A nanobody interface with uroporphyrinogen decarboxylase

The starting design is a nanobody that sits on a surface of loops, strands and helices in uroporphyrinogen decarboxylase from Methanosarcinales, using all three of its complementarity-determining regions (CDRs). Every structure and binding effect described here is computed rather than measured. Residues are numbered sequentially along each chain, not by an antibody scheme.

The target sequence is: MKEHRKEYRKHVGNSFEREIPLIAGMEGPLTLFTHLVEVKNCLIWGIKKPDYFNVFMDICTEICIEYANSLFDHGVDALCIPDGGLTGSRMMPSSTLENSIKPFYKRLCKKVKGPKILHICGDIESSLKTLSECGFDAISIEEKVSIRAAKDAIGDRARLIGNVSPSKTLLFGTPDAVKAEAKKCLLGGVDILAPGCGIAPWTPLANIKALLDARNEWYDEKN

The starting nanobody is: QVQLVESGGGLVQAGGSLRLSCTASGYPVSRLLMAWYRQAPGKERELVAAIRYTGLTDYADSVKGRFTISRDNTKNTVSLQMDSLKPEDTAVYYCNAKLFVIDEFPLERFWGQGTQVTVSS

Structure prediction before any mutation:
């Protein structure tokens, strides 16, 4: 058993010797829930059948905890957990967030033993304070949420990552537009400048360079 | 920052046992990748044992079955129990922590001062 882990570590690199962090992605428990019972049932149960909702959230959360810890056992430095199911949280009562999501996220954060980033889809500004109380090390947001508003909601409870628009700005904008939006994120207090979501394959390299240049210019000025 | 203080080194006869301890301050050991390294005279520093966030342990082949790394989150310590010691285990033993922080400089390493282990024949 230990010999199989030694061979696996050989292929993915030794986390104790790596100088560049390895961040792995995995689905969150609410998204896993939607894959097991379809989105419609997840939303209906969140409103009308919270006992059913909580049974499935419990199962999905335990699966996610086991998988996440297995990834850390295989040498990743941190996890990014996009939970796309949170996009539907605007269609659920606010009590669902407090009673049927937050407790399971708190369990996940307590039982998953390494650094973890929650990636949140959509316009979820009203949920950020509650989510920041769950124990995630960082929260990554899309461009629909202002960085200043997110930072105010999250405070020092988690780091904030984001959120230059991957389509409007990175794909279809100019280098100057990229730098301007990046500077807004930095002035708003973002802890790590990043795209709000995955970069499209045809994104101009000049725009990617502009994002990096804006970040480097900011930290050179602060020094 | 994270500060690491080793203790427990000393002189021991071959076949004997020794327990090293590393006390961390400034950060919980449960959120660090903790390891013991050693450096013999004229040799490069080498990884001896490690304990991951989950409690999973890894060992160098030369110490497997003889050394046991453990973590006490309450005392914020990491220990190395060294049994069946051999003269080739003679080295300065260093506690090491790798910290991942989500910010501009995400990886930091911290080293203790080292503790001498000498195994006589």
């Amino acid at each position: 058993m230990k010999e199989h882990r030694k061979e696996y570590r050989k292929h993915v690199g030794n986390s104790f010797e790596r100088e560049i962090p390895l961040i792995a992605g995995m689905e969150g428990p609410l998204t896993l829930f939607t894959h097991l019972v379809e989105v419609k049932n997840c939303l209906i149960w969140g409103i009308k059948k919270p006992d059913y909702f909580n049974v499935f959230m419990d199962i999905c959360t335990e699966i996610c905890i086991e998988y996440a810890n297995s990834l850390f056992d295989h040498g990743v430095d941190a996890l990014c957990i996009p939970d796309g199911g949170l996009t539907g949280s605007r269609m659920m009562p606010s009590s669902t967030l407090e009673n049927s999501i937050k407790p399971f996220y708190k369990r996940l954060c307590k039982k998953v033993k390494g650094p973890k980033i929650l990636h949140i889809c959509g316009d979820i500004e009203s949920s950020l304070k509650t989510l920041s109380e769950c124990g995630f090390d960082a929260i990554s947001i899309e461009e629909k949420v202002s960085i200043r508003a997110a930072k105010d909601a999250i405070g020092d409870r988690a780091r904030l990552i984001g959120n230059v628009s991957p389509s409007k700005t990175l794909l279809f904008g100019t280098p100057d537009a990229v730098k301007a939006e990046a500077k807004k994120c930095l002035l708003g207090g973002v802890d790590i400048l990043a795209p709000g979501c995955g970069i499209a394959p045809w994104t101009p390299l000049a725009n990617i360079k502009a994002l990096l240049d804006a970040r480097n210019e900011w930290y050179d000025e602060k020094n | 920052q994270v500060q690491l203080v080793e203790s427990g080194g000393g002189l021991v006869q071959a076949g004997g046992s020794l327990r090293l301890s590393c006390t961390a301050s400034g950060y919980p050991v449960s959120r660090l990748l903790m390891a013991w390294y050693r450096q013999a005279p004229g040799k490069e520093r080498e990884l001896v044992a490690a304990i991951r966030y989950t409690g999973l342990t890894d060992y160098a082949d030369s110490v497997k079955g003889r050394f046991t790394i453990s973590r006490d989150n309450t005392k914020n310590t990491v220990s190395l129990q060294m049994d069946s010691l051999k003269p080739e285990d003679t080295a300065v033993y260093y506690c090491n922590a790798k910290l991942f922080v989500i910010d501009e400089f995400p990886l930091e390493r911290f080293w203790g001062q080292g503790t001498q282990v000498t195994v006589s024949s």

The binder's Leu33, Ala50 and Arg52 gather around target Phe16, while its Tyr53, Thr54 and Leu56 lie by the helix bearing target Phe72 and Asp73. CDR3 lays Phe100, Ile102 and Leu107 across largely nonpolar side chains. Salt bridges join binder Arg31, Lys98 and Asp103 to target Asp137, Asp77 and Arg159, respectively.

The first mutant combines Leu56Lys with Asp103Ser, and its predicted affinity is higher. In CDR2, lysine rests against target Asp73 as leucine did, while the serine in CDR3 gives up the salt bridge and only grazes target Arg159 and Ile192. A positive side chain may suit the acidic Asp73, but neither edit is tested alone. Both are carried forward, making this the incumbent, or best design so far.

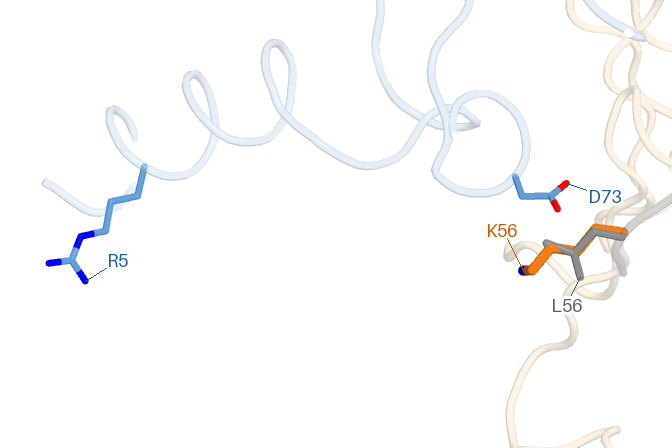
Leu56Lys near target Arg5 and Asp73, with the old side chain in gray, the new in orange and target residues in blue. Throughout, dashed lines are the polar contacts of just the one model drawn; the description keeps to bonds found in a majority of the models.

Tyr53Arg with Lys98Arg is predicted to weaken binding. Arg53 gains a hydrogen bond to the backbone of target Asp77 but loses the tyrosine's contact with target Phe72 and Gly114. In CDR3, Arg98 preserves the salt bridge to Asp77 while losing a hydrogen bond to the backbone of target Ser15. Either loss could matter, as could the disappearance of binder Arg31's salt bridge.

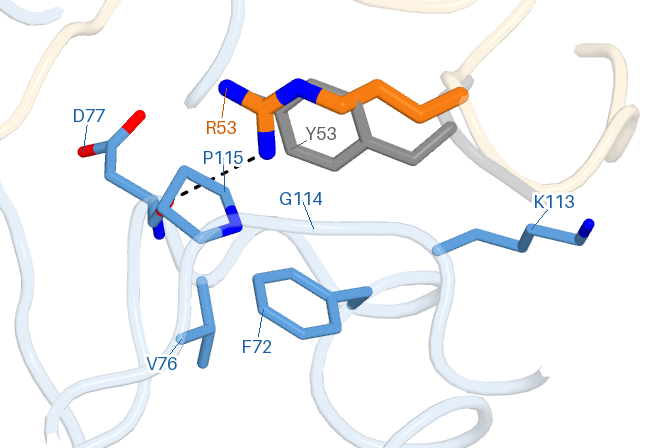
Tyr53Arg among target Phe72, Asp77, Lys113, Gly114 and Pro115.

Arg109Trp leaves predicted affinity about where it was. This CDR3 position still hydrogen-bonds to the backbone of target Phe16, and the indole adds contact with target Arg18 and Glu19, while binder Phe100 parts from target Ile23. The larger surface brings no net benefit, and the incumbent stands.

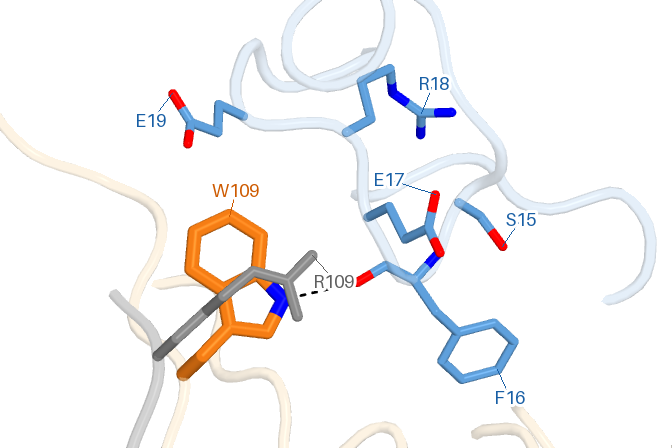
Arg109Trp beside the target loop from Ser15 to Glu19.

With Tyr53Trp and Glu104Met, the nanobody is far less likely to bind, by the model. In the incumbent, Tyr53 fits against target Phe72 and Lys113 through Pro115, and CDR3's Glu104 meets target Arg215 and Tyr219. The mutant cannot be placed reliably, so its contacts are unknown. Tryptophan may be too bulky for the tyrosine's site, though the methionine could also contribute.

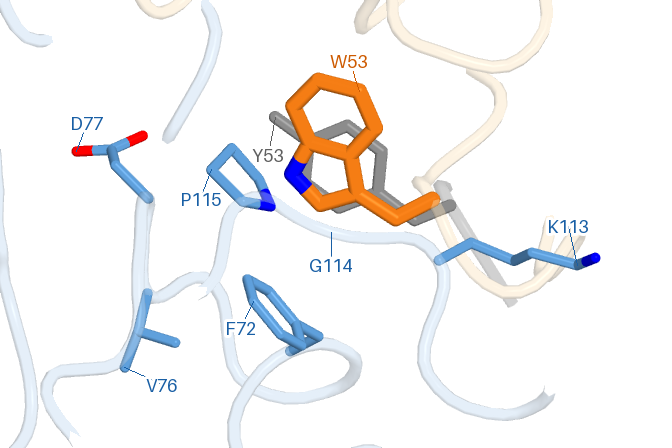
Tyr53Trp with target Phe72, Val76, Asp77 and Lys113 through Pro115.

Predicted affinity decreases sharply for Tyr53Asp, Ile102Pro and Glu104Gln together, and no dependable complex emerges. Aspartate removes the aromatic ring from beside target Phe72. Proline constrains CDR3 and lacks an amide hydrogen, at a position where isoleucine touched target Ile117, Ile161 and Ile192 and bonded through its backbone to target Arg159. Both are plausible causes.

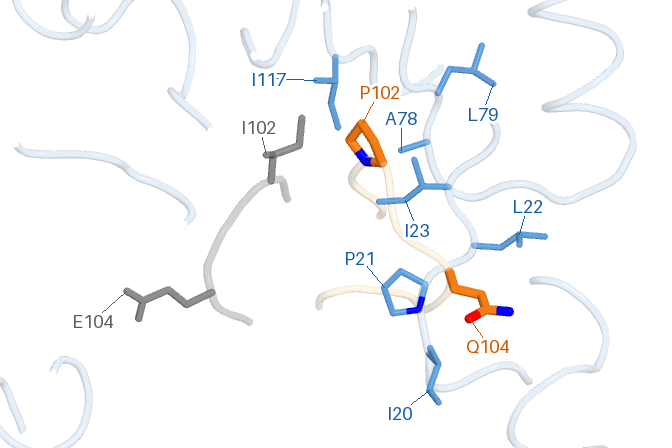
Ile102Pro and Glu104Gln, with the mutant overlaid on the incumbent's pose, near target Pro21, Ile23, Ala78 and Ile117.

Glu104Gln alone produces no appreciable change in predicted affinity. Glutamine stays against target Arg215 and Tyr219, reaches target Ile192 and hydrogen-bonds to the backbone of target Leu193. The edit is not retained, but its neutrality suggests that the preceding loss stems from the changes at binder position 53, 102 or both.

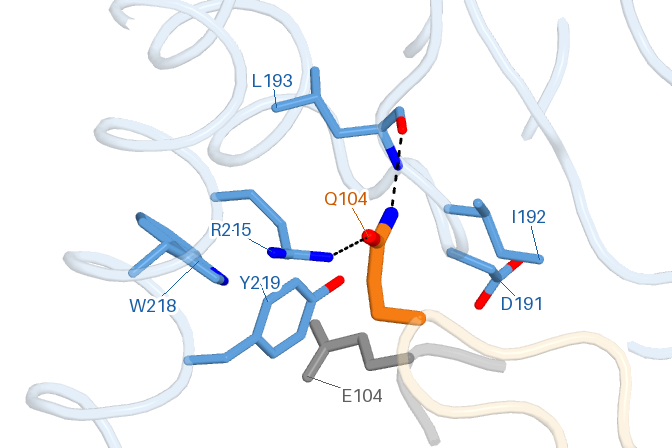
Glu104Gln beside target Ile192, Leu193, Arg215 and Tyr219.

The Pro106Glu mutant is expected to be a stronger binder. Both the old and new CDR3 residues merely brush target Pro21, so local contacts do not explain the gain. Elsewhere, binder Phe105 reaches target Ile23 and binder Arg31 bonds to the backbone of target Lys113, while some other contacts lapse. Removing proline may let the loop settle differently. This mutant becomes the incumbent.

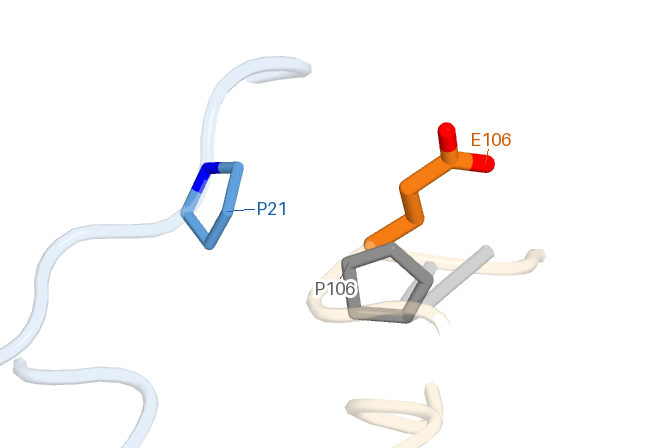
Pro106Glu next to target Pro21.

Combining Tyr53His, Ile102Leu and Leu107Lys gives a much lower predicted affinity, with no trustworthy binding geometry. Histidine offers target Phe72 a smaller, more polar ring, and leucine alters the branching that fitted target Ile117 and Ala138. Lysine introduces a charge where binder Leu107 lay along target Glu19, Ile20, Pro21 and Asp77. Their separate contributions are unresolved.

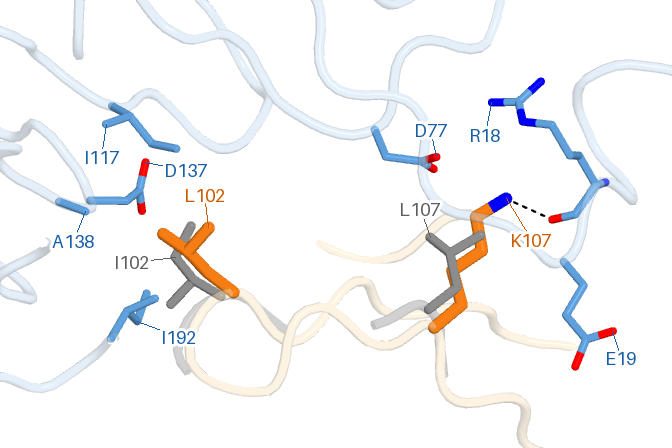
Leu107Lys and Ile102Leu with target Glu19, Asp77, Ile117 and Ala138.

For Leu107Asn, predicted affinity is essentially unchanged. Asparagine lets go of target Glu19 and Ile20, remains against target Pro21 and adds a hydrogen bond to target Asp77. A polar interaction apparently can replace some nonpolar contact here, although the incumbent keeps its leucine.

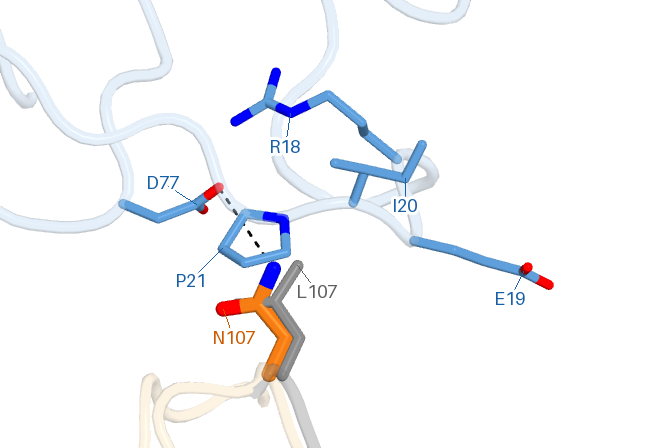
Leu107Asn beside target Arg18 through Pro21 and Asp77.

The mutant carrying Glu104Leu and Glu106Gln is about as likely to bind as the incumbent, by the model. Leucine loses what is by now only a faint contact with target Arg215, and glutamine skims target Pro21 as glutamate did. Neither edit is kept. The result suggests that Pro106Glu owed its benefit more to losing proline than to gaining charge.

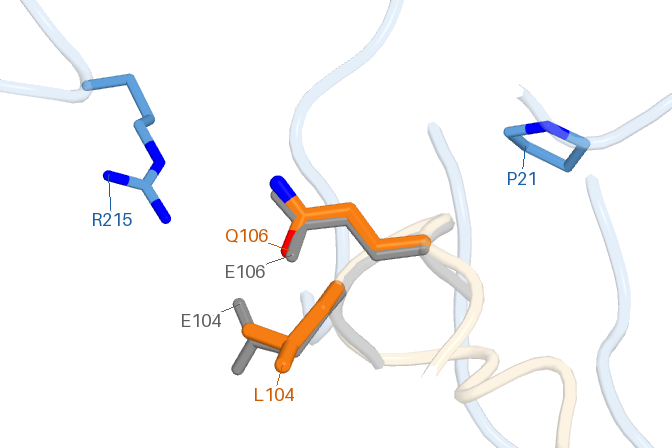
Glu106Gln and Glu104Leu with target Pro21 and Arg215.

Arg109His is predicted neither to strengthen nor to weaken binding appreciably, and is set aside. Histidine loses the hydrogen bond to the backbone of target Phe16 and makes only glancing contact with that residue and target Arg18. Together with the tryptophan result, this implies that binder position 109 tolerates quite different side chains.

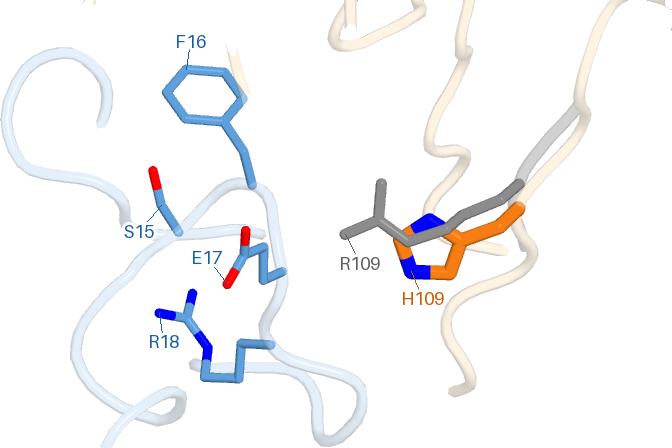
Arg109His alongside target Ser15 through Arg18.

With Thr54Val, predicted affinity decreases. Valine is close to threonine in size and still touches target Asn69, but it has a methyl in place of the hydroxyl and loses both the hydrogen bond and the contact with target Asp73. Because this CDR2 edit is made alone, it is good evidence that the carboxylate favors a hydrogen-bond donor here. Threonine stays.

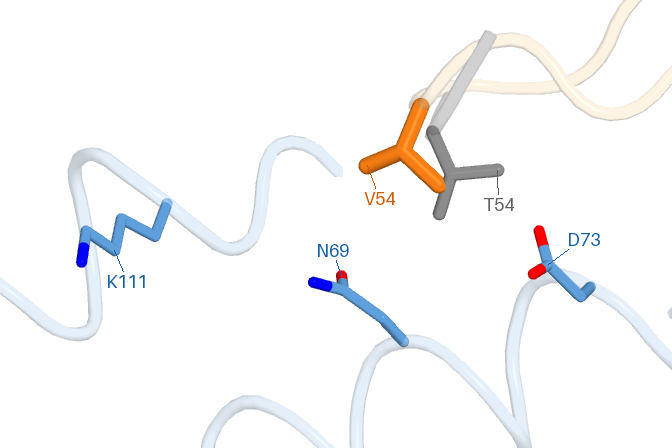
Thr54Val near target Asn69, Asp73 and Lys111.

Predicted affinity increases when Leu33Val, Ser103Glu and Glu104Arg are made together. The smaller valine in CDR1 maintains contact with target Phe16, which binder Asp58 now also touches. In CDR3, Glu103 lies against target Arg159, a complementary charge, though without a salt bridge, and Arg104 finds no lasting partner. A closer fit around Phe16 or the contact with Arg159 might be responsible, but no edit is isolated. All three pass into the new incumbent.

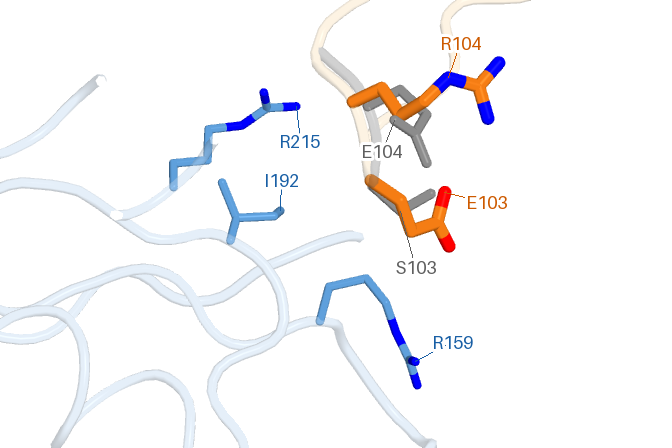
Ser103Glu and Glu104Arg with target Arg159, Ile192 and Arg215.

Arg52Lys with Phe100Arg is expected to make a far weaker binder, and its position on the target is uncertain. In the incumbent's CDR2, Arg52 lies against target Phe16 and hydrogen-bonds to target Ser15 and the Asp73 backbone, an arrangement that lysine may not reproduce without the flat guanidinium group. Arginine at binder position 100 would bring a charge to the nonpolar patch of target Pro21, Ile23, Ala78 and Pro115. Either change could be costly.

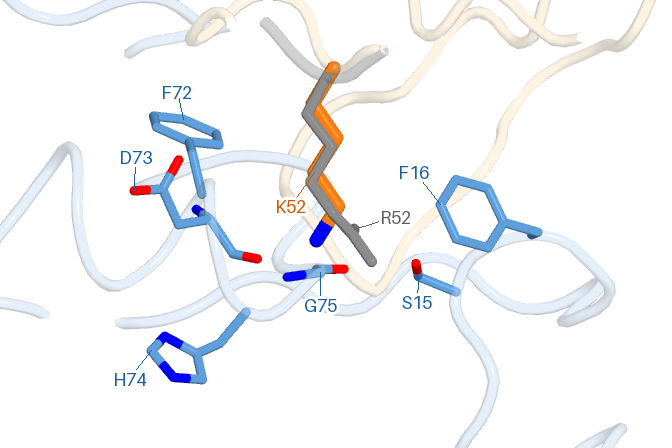
Arg52Lys, with the mutant overlaid on the incumbent's pose, near target Ser15, Phe16 and Asp73.

Lys56Tyr makes little difference to predicted affinity and is not adopted. Tyrosine leans on target Asp73 just as lysine and leucine did. A positive charge therefore seems unnecessary here, which cautions against a purely electrostatic reading of the first mutant.

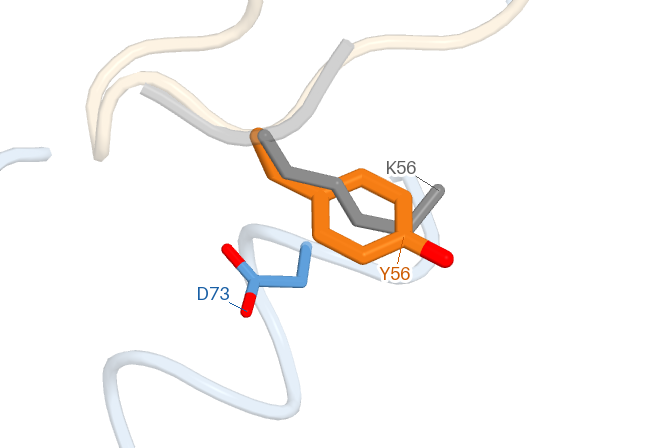
Lys56Tyr beside target Asp73.

Arg31Asn, Phe100Ile and Glu103Trp are together predicted to weaken binding greatly. In CDR1, asparagine forfeits the salt bridge to target Asp137 and finds no steady replacement. Isoleucine touches target Asp77 instead of the nonpolar patch that phenylalanine covered, while tryptophan lies against target Arg159 and Ile192. The lost salt bridge and vacated patch are likely contributors, in unknown proportion.

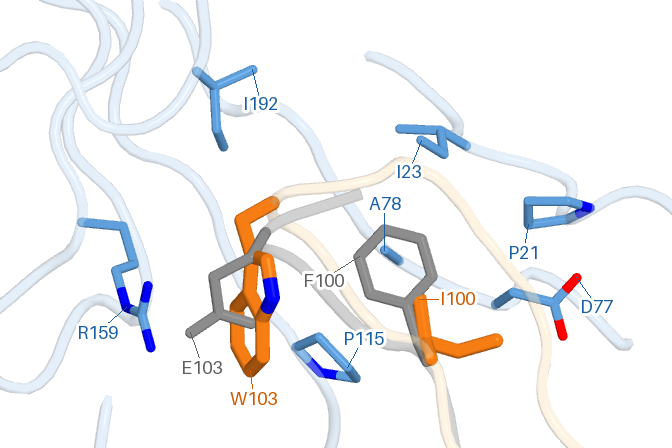
Phe100Ile and Glu103Trp with target Pro21, Ile23, Asp77, Pro115, Arg159 and Ile192.

For Tyr53Arg, Thr54Asn and Phe100Val, predicted affinity is far lower, and the model settles on no convincing arrangement. These edits replace the ring beside target Phe72, the hydroxyl bonded to target Asp73 and the ring over target Pro21 and Ile23. Disturbing CDR2 and CDR3 at once may leave too little to hold the nanobody in place.

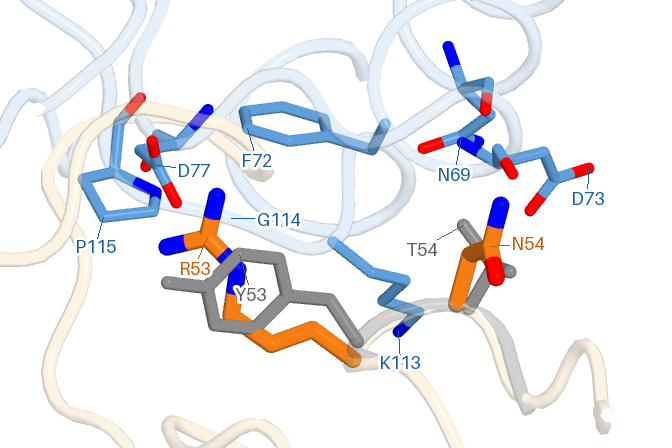
Tyr53Arg and Thr54Asn, with the mutant overlaid on the incumbent's pose, near target Asn69, Phe72, Asp73 and Pro115.

The best design overall thus carries Leu33Val, Leu56Lys, Asp103Glu (by way of serine), Glu104Arg and Pro106Glu. Its predicted affinity is much higher than that of the start, and its interface is modelled with confidence.

Its sequence is: QVQLVESGGGLVQAGGSLRLSCTASGYPVSRLVMAWYRQAPGKERELVAAIRYTGKTDYADSVKGRFTISRDNTKNTVSLQMDSLKPEDTAVYYCNAKLFVIERFELERFWGQGTQVTVSS

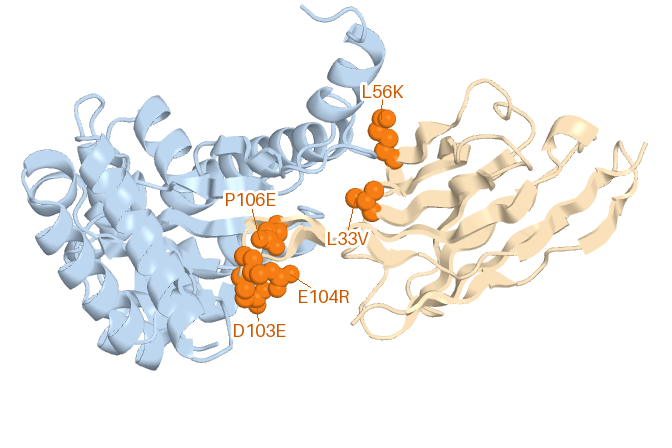
The final complex, with the target in pale blue, the binder in pale orange and side chains that differ from the start as orange spheres.

Against this target, the predictions favor a binder that covers nonpolar patches and supplies partners for the nearby aspartates. They favor tyrosine at binder position 53, against target Phe72 and Pro115, and phenylalanine at 100, over target Pro21, Ile23 and Ala78, with binder Ile102 and Phe105 covering the strands around target Ile117. Binder Val33, Leu47, Ala50 and Arg52 enclose target Phe16. The clearest polar preference is for the hydroxyl of binder Thr54 at target Asp73, and the best design also keeps its positive Arg31 and Lys98 opposite target Asp137 and Asp77.

Binder positions 56, 104, 107 and 109 accept some variation, and 106 is predicted to do better with glutamate or glutamine than with proline. The predictions argue against removing the hydroxyl at 54 and against replacing binder Tyr53, Phe100 or Ile102, even with similar residues, although the evidence for those three comes entirely from mutants with several edits.